Mutating a nanobody against acylphosphatase

Our target is acylphosphatase, with this sequence: MFRIHVMVSGDVQGVWFRISTQDKANELGLTGWVKNLFSNAVEIVAEGDMDNLALLAGWLQDGPPNATVDKISIEWEEKEESEFSSFEIHR

Our binder is a 125-residue nanobody, which starts as: QVQLVESGGGSVQAGGSLRLSCAASGYAFSKFDMGWFRQAPGKEREGVAALNRRTGDTYYADSVKGRFTVSLDNAKNTVYLQMNSLKPEDTALYYCAAGIFTNDGSLRAKFYPYWGQGTQVTVSA

The two are predicted to dock like this:
């Protein structure tokens, strides 16, 4: 299984980004979390199947309809076991 | 799912040219950035060239700048690596990769979850 660590910046706060990410992750059977950062960025950690993580990564390039994603970075790590049991929104 | 298949490798004399192709299928081709990596026997895999799909920007290792060109044909879902003025030191197994990278991470393998099987390039003196 894999983990991704994602940083998204742009007009990505106050546009339902976190709840939309949670909904997409749940649809794809992924676990992890999403949170807003002080720097007007959104940080995501997700774990699961590589192909489902790739689908989430592709969706994150655009985000929800009112978001504007200027930059995205995604680091991949192979994992033996999951750290998370659900996909949560962190404050 | 993403599948990447390289082709166009072979043997060539120093000074010659080759064009590698990477046929991509699945969701990632339209959404992912593309990179070329190489690995010579006994050496670590290194990034060679990359193309950011969102911006169209291209990136090259210093050792290949001015000699190699990465390009994209959206109609054929294919990424190319044009290799000119080949040197024996360019001999390696060449891999196509798909991922999402930052500007300064374009040649770092950790940003690329998907990899082809590789195509051999051999440059003789």
């Amino acid at each position: 299984m894999f983990r991704i660590h994602v940083m998204v910046s742009g007009d990505v706060q106050g546009v339902w980004f976190r709840i939309s990410t949670q909904d997409k992750a749940n649809e794809l059977g992924l676990t992890g979390w999403v949170k807003n950062l002080f720097s007007n960025a959104v940080e995501i950690v997700a774990e699961g199947d590589m192909d489902n993580l790739a689908l989430l990564a592709g969706w994150l390039q655009d985000g929800p309809p009112n978001a504007t994603v200027d930059k995205i970075s995604i680091e991949w790590e192979e994992k033996e076991e999951s750290e998370f049991s659900s996909f949560e929104i962190h404050r | 799912q993403v599948q990447l298949v390289e082709s166009g490798g072979g043997s060539v004399q120093a000074g010659g040219s080759l064009r590698l192709s990477c046929a991509a299928s699945g969701y990632a081709f339209s959404k992912f950035d593309m990179g070329w990596f190489r690995q010579a026997p006994g050496k670590e895999r290194e990034g060679v060239a990359a193309l950011n799909r969102r911006t169209g920007d291209t990136y090259y290792a210093d050792s290949v700048k001015g000699r190699f060109t990465v390009s994209l044909d959206n109609a054929k879902n294919t990424v190319y690596l044009q290799m000119n003025s080949l040197k024996p030191e360019d001999t390696a197994l060449y891999y196509c990769a798909a991922g999402i990278f930052t500007n300064d991470g374009s040649l770092r393998a950790k940003f690329y979850p998907y990899w082809g099987q590789g195509t051999q390039v051999t440059v003789s003196a």

The site combines helical target residues (M50, D51, A54, L55, A57, G58, Q61, D62) with strand residues (F2 and I72 through W76), mixing hydrophobic surface with acidic side chains. All structures and binding changes here are computed, not measured. Numbering runs sequentially along each chain, without an antibody scheme. Each trial mutates the parent sequence, meaning the best design so far. At the outset, the nanobody cannot be placed reliably on the target.

Can you tell me whether Y27R with K31F, in the binder's CDR1 loop, affects binding? It doesn't appear to: predicted binding is about the same. One position trades a ring for a positive charge and the other does the reverse, but neither design has a dependable pose to interpret. The parent sequence stays.

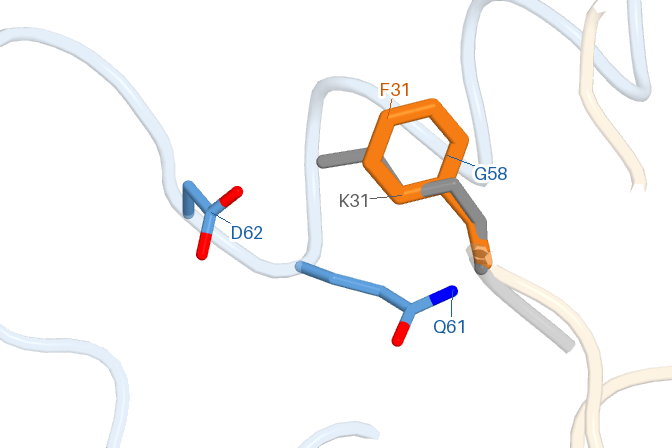
K31F is shown near target G58, Q61 and D62, with the old side chain gray, the new one orange and target residues blue. These views use one predicted model apiece and draw its polar contacts as dashes; only those that persist from model to model count as bonds in the text.

Does R54Y in CDR2, with Y114F in CDR3, help or hurt? It hurts predicted binding. The pair removes a charge at one position and a hydroxyl at the other, but with placement still uncertain, no contact explains the decline.

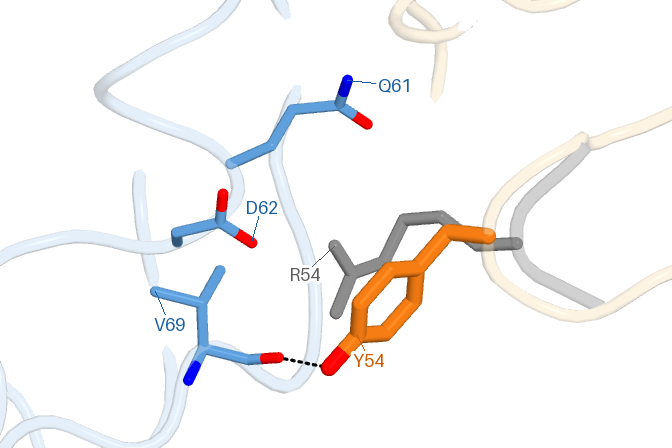
R54Y is shown near target Q61, D62 and V69.

True or false: F32V, in CDR1, strengthens binding? False; modelled binding gets weaker. Replacing the ring with a short, branched side chain leaves the pose unresolved, so we keep the starting sequence.

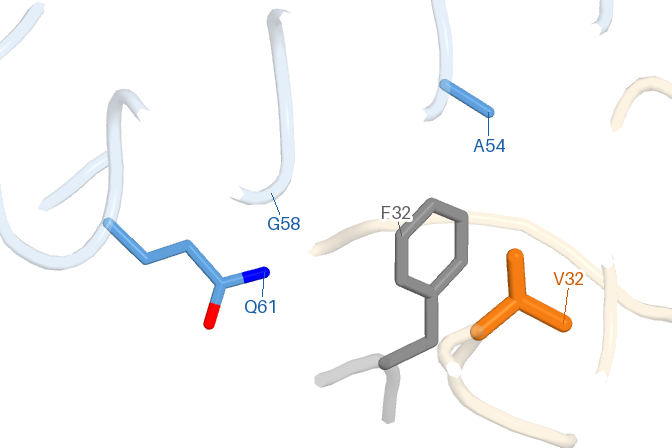
F32V is shown near target A54, G58 and Q61.

Is I100V with P113V, both in CDR3, affinity-enhancing, affinity-reducing or affinity-neutral? Affinity-reducing, by prediction. One mutation trims a hydrophobic side chain and the other removes proline's backbone constraint. Again, there is no trustworthy interface to tell us why.

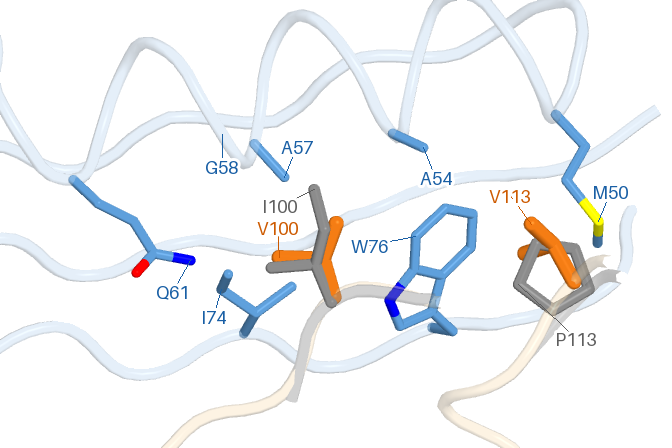
I100V and P113V are shown near target M50, A54, Q61, I74 and W76, with the old binder laid onto the new pose.

How would F32L with P113G change engagement with the target? It strengthens predicted engagement, and a credible pose emerges. Yet binder L32 only grazes target A54, and binder G113 hardly reaches target F2, M50 and W76. Perhaps smaller side chains relieve crowding, or glycine lets CDR3 bend differently; we cannot credit either mutation alone. Both enter the parent sequence.

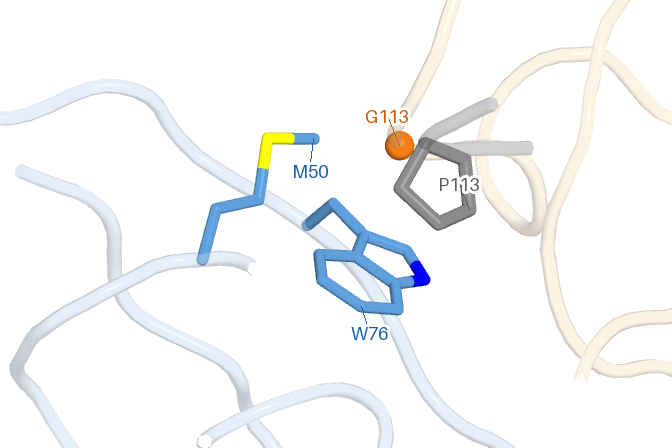
P113G is shown near target M50 and W76.

Would you expect N103H with K110Y, in CDR3, to help? No, it is predicted to hinder engagement severely. Binder N103 has no consistent partner, but K110 lies against target E75 and forms a salt bridge with it. The variant loses its reliable pose. Tyrosine cannot supply lysine's positive charge, a plausible cause, although the histidine may contribute.

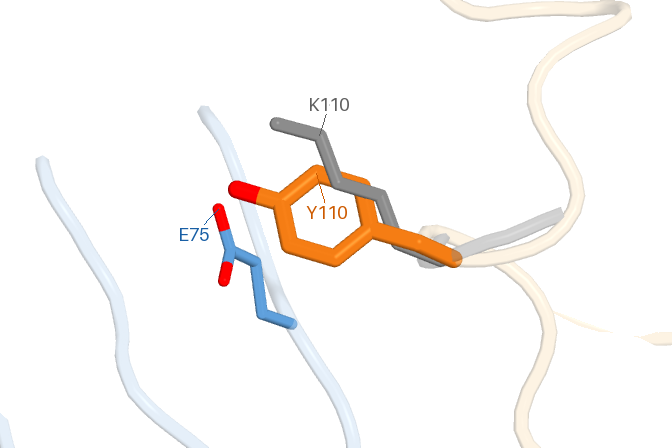
K110Y is shown beside target E75, with the variant laid onto the earlier pose.

Can you tell me whether Y112Q with Y114L affects binding? It seems to: predicted binding weakens greatly. In the parent sequence, Y112 merely brushes target W76, whereas Y114 rests against target M50 and A54 and hydrogen-bonds to target D51 and the M50 backbone. Leucine's side chain cannot make those bonds, which may help explain why placement becomes uncertain, but both rings disappear together.

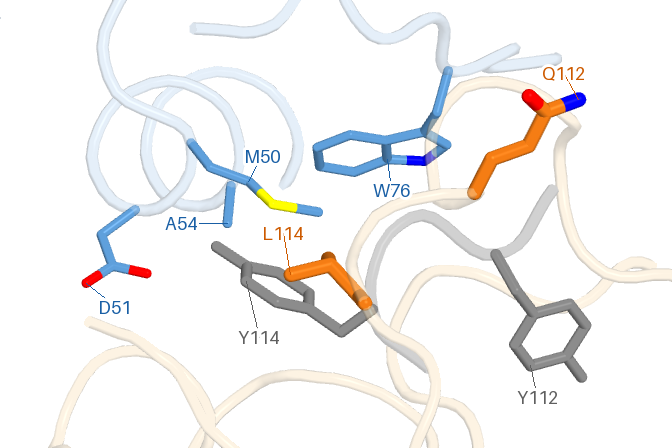
Y114L and Y112Q are laid onto the earlier pose near target M50, D51, A54 and W76.

Does Y112F alone help or hurt? It helps predicted binding greatly. With or without its hydroxyl, the ring only skims target W76. The contacts change next door: binder F111 gives up packing against target I74 and gains a backbone hydrogen bond to target W76. The benefit may therefore be indirect, through the way CDR3 settles against the strand. F112 joins the parent sequence.

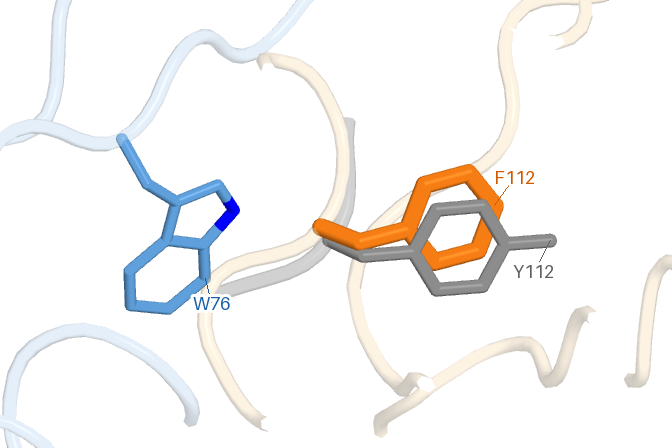
Y112F is shown beside target W76.

True or false: L32W strengthens binding? False; computed binding gets much weaker. Tryptophan keeps leucine's contact with target A54 and reaches target W76. Binder K31 gains bonds to target Q61 and D62, and binder I100 a backbone bond to target I74. However, binder Q1, V2 and A28 lose their interactions with target D51. The bulky ring may shift the nanobody away from that aspartate, at a cost the new contacts do not repay.

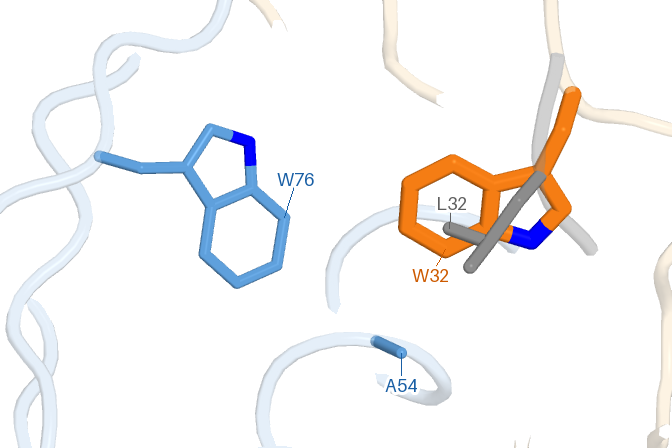
L32W is shown with target A54 and W76.

How would you categorise I100M: enhancing, reducing or neutral? It sharply reduces predicted affinity. Binder I100 nestles against target Q61 and I74, between helix and strand, while the methionine variant has no dependable placement. Methionine is also hydrophobic, but its flexible, unbranched chain may brace this spot less well.

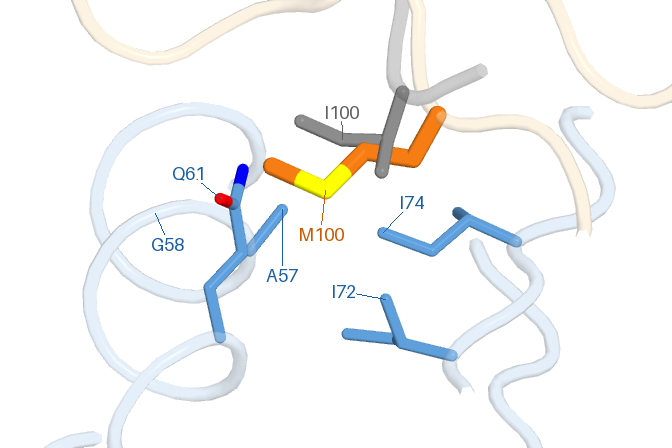
I100M is shown among target A57, G58, Q61, I72 and I74.

How would R54K together with I100M change engagement? It weakens modelled engagement greatly, and the pose is again uncertain. Binder R54 ordinarily leans on target Q61 and forms a salt bridge with target D62. Lysine retains the charge with less reach, but since I100M is damaging alone, we cannot assign lysine a cost.

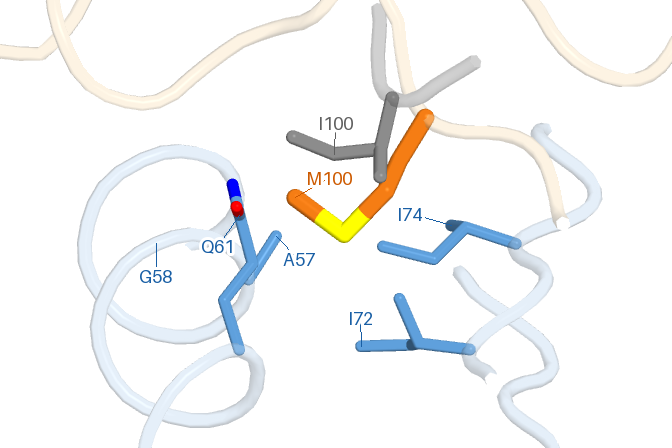
I100M, from the paired mutation, is shown near target A57, G58, Q61, I72 and I74.

Would you expect K31F with G113D to help? No, predicted engagement falls steeply, with no reliable pose. In the parent sequence, K31 lies against target L55, and G113 sits at the edge of target F2, M50 and W76. Aspartate brings charge toward that hydrophobic cluster and restricts the backbone. Either could be costly, as could the new ring at binder position 31.

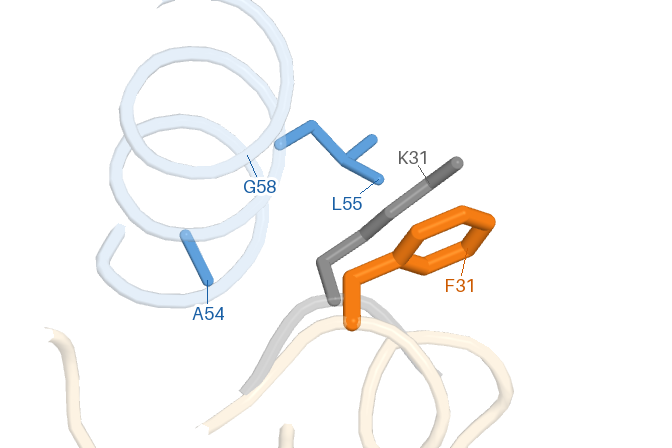
K31F is laid onto the earlier pose near target A54, L55 and G58.

Can you tell me whether I100M with Y114F affects binding? It seems to: computed binding is far weaker. Here methionine does contact target A57, Q61 and I74. Binder F114 packs against target M50, A54 and W76, but lacks tyrosine's hydrogen bonds to target M50 and D51. Although binder N103 gains contact with target K71, binder A28 and K31 leave target L55, and binder F111 loses its bond to target W76. The missing hydroxyl may matter, but I100M again prevents a clean attribution.

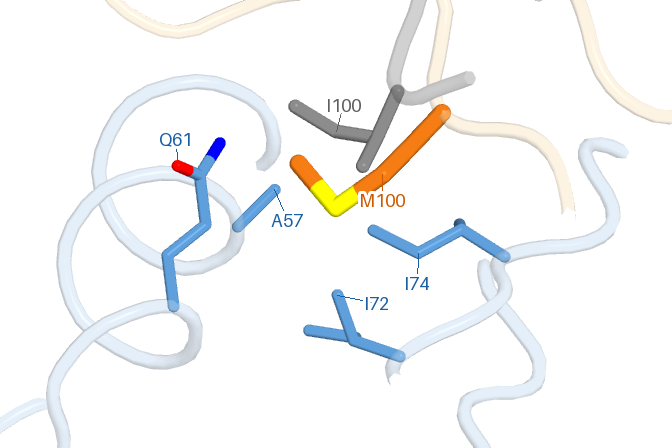
I100M is shown with target A57, Q61, I72 and I74.

Does L32W with R54K help or hurt? It hurts predicted binding badly. Tryptophan again reaches target W76, while binder Q1, V2 and A28 lose their hold on target D51. Binder K54 hydrogen-bonds to the backbone of target V69 in place of arginine's contacts with target Q61 and D62, which binder K31 now engages. The resemblance to L32W alone suggests the same displacement.

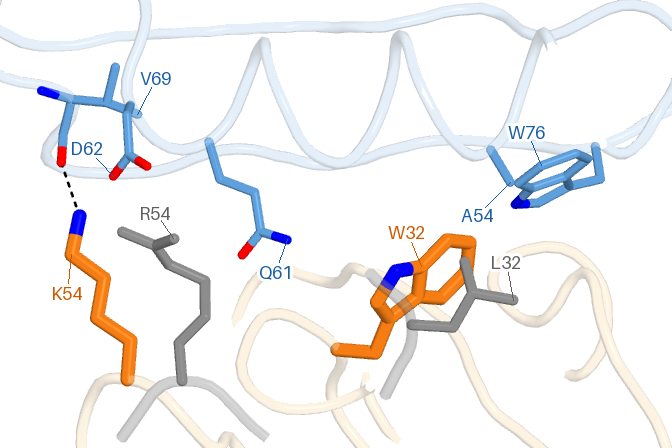
L32W and R54K are shown with target A54, Q61, D62, V69 and W76.

True or false: I100F with F111Y strengthens binding? True, predicted binding improves. Binder F100 retains isoleucine's contacts with target Q61 and I74 and adds A57, G58 and W76. A flat, rigid ring plausibly suits the space beside the small alanine and glycine. Binder Y111, like phenylalanine before it, rests on target E75 and bonds through its backbone to target W76, while binder L32 loses its packing against target A54. The contacts point toward position 100, but the gain belongs to the pair, and both enter the parent sequence.

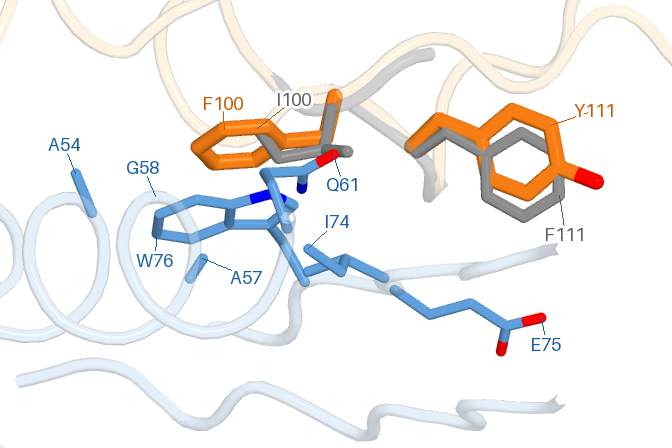
I100F and F111Y are shown with target A57, G58, Q61, I74, E75 and W76.

Is F100Y with Y111H affinity-enhancing, affinity-reducing or affinity-neutral? Strongly affinity-reducing, in the prediction. Binder Y100 adds hydrogen bonds to the backbone of target A54 and G58 but no longer packs against target W76. Binder H111 only skirts target S73 through W76, without the earlier backbone bond, and binder A28 leaves target D51. New hydrogen bonds need not pay for burying a hydroxyl, and the looser hold on the strand may also count.

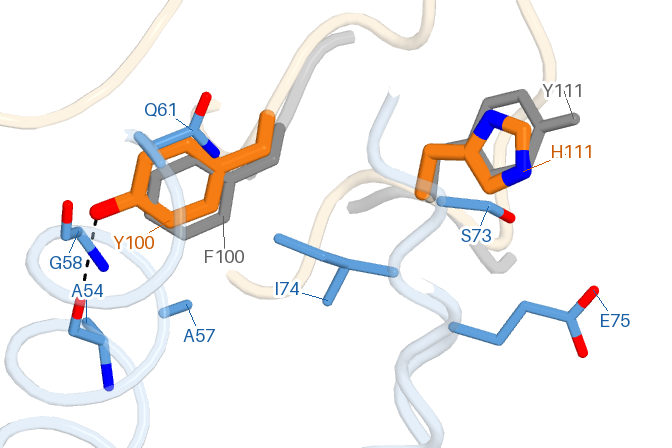
F100Y and Y111H are shown with target A54, G58, Q61, S73, I74 and E75.

How would F100A with Y111F change engagement? It weakens predicted engagement substantially. Of the ring's target partners, alanine keeps only I74. Binder F111 lies against target S73 and E75 without the bond to target W76, and binder L32 regains target A54. Since F111 served in an earlier parent sequence, the space vacated at position 100 is the likelier cause.

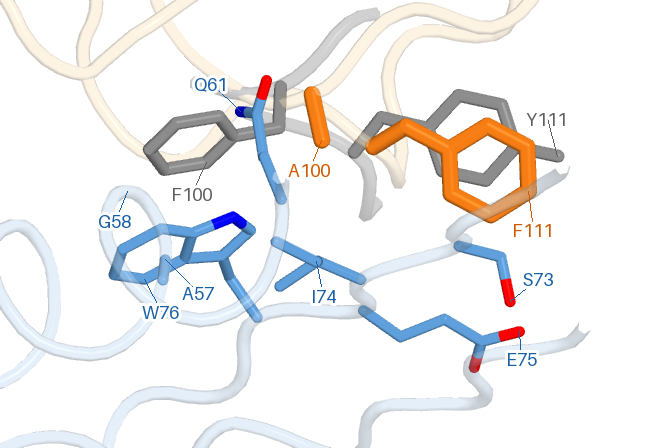
F100A and Y111F are shown with target A57, G58, Q61 and S73 through W76.

Would you expect Y27F with G113F to help? No, modelled engagement is far poorer, and placement becomes unreliable. Binder Y27 rests against target L55, something phenylalanine could in principle do too. Replacing binder G113 with a ring may crowd target F2, M50 and W76 or stiffen the loop, though this trial cannot separate the mutations.

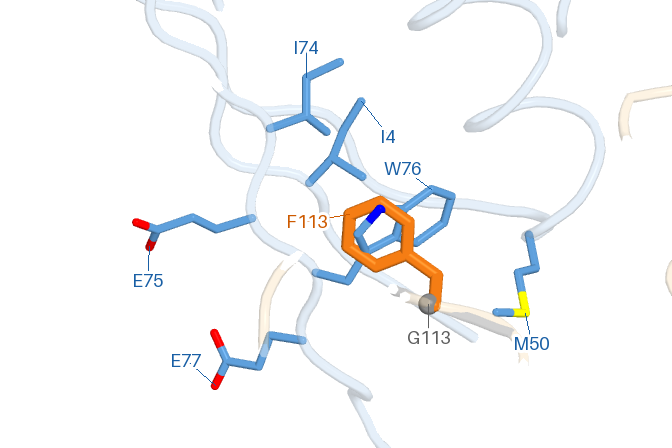
G113F is laid onto the earlier pose near target I4, M50 and I74 through E77.

Can you tell me whether Y111I with Y114N affects binding? It seems to: predicted binding drops sharply, leaving no convincing pose. In the parent sequence, Y111 engages target E75 and W76, while Y114 packs against target M50 and hydrogen-bonds to target M50 and D51. Isoleucine lacks the broad ring, and asparagine, though polar, is probably too short to replace tyrosine. The parent sequence stays.

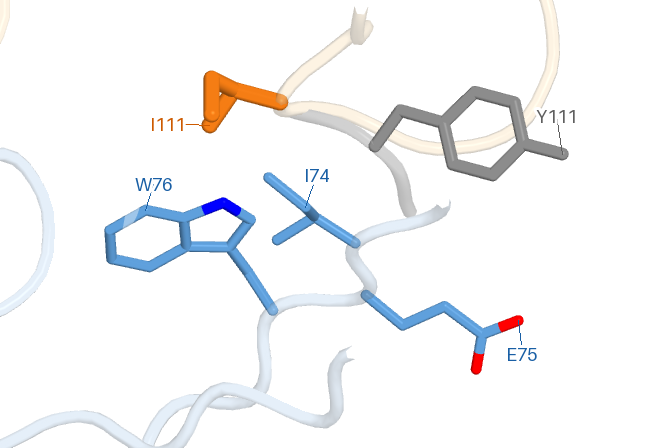
Y111I is shown near target I74, E75 and W76.

The best design overall carries F32L, I100F, F111Y, Y112F and P113G. Its interface is confidently modelled, and its predicted binding is far better than at the start. Its sequence is: QVQLVESGGGSVQAGGSLRLSCAASGYAFSKLDMGWFRQAPGKEREGVAALNRRTGDTYYADSVKGRFTVSLDNAKNTVYLQMNSLKPEDTALYYCAAGFFTNDGSLRAKYFGYWGQGTQVTVSA

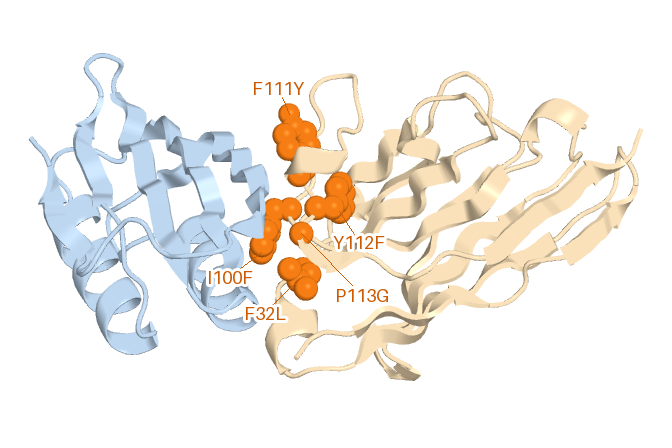
The final complex is shown with the target pale blue, the binder pale orange and side chains that differ from the start as orange spheres.

So what does this target want from a binder? The predictions favor a hydrophobic ring at binder position 100, spanning the target's helix at A57, G58 and Q61 and its strand at I74 and W76. Around it, the favored design meets the acidic residues with complementary partners: binder R54 pairs with target D62, binder K110 with target E75, and binder Y114 and the backbone of Q1 and V2 hydrogen-bond to target D51. Binder Y27 and A28 cover target L55. Along the strand, binder T102 bonds to the backbone of target I72, binder Y111 lays its ring against target E75, and the backbones of binder K110 and Y111 bond to target W76.

The predictions also favor particular binder residues that make little contact: leucine at 32, phenylalanine at 112 and glycine at 113. They argue against tryptophan or valine at 32 and methionine at 100. More tentatively, because the evidence comes from paired mutations, they discourage alanine or tyrosine at 100, bulk or charge at 113, histidine or isoleucine at 111, and giving up the charge at 110 or the tyrosine at 114.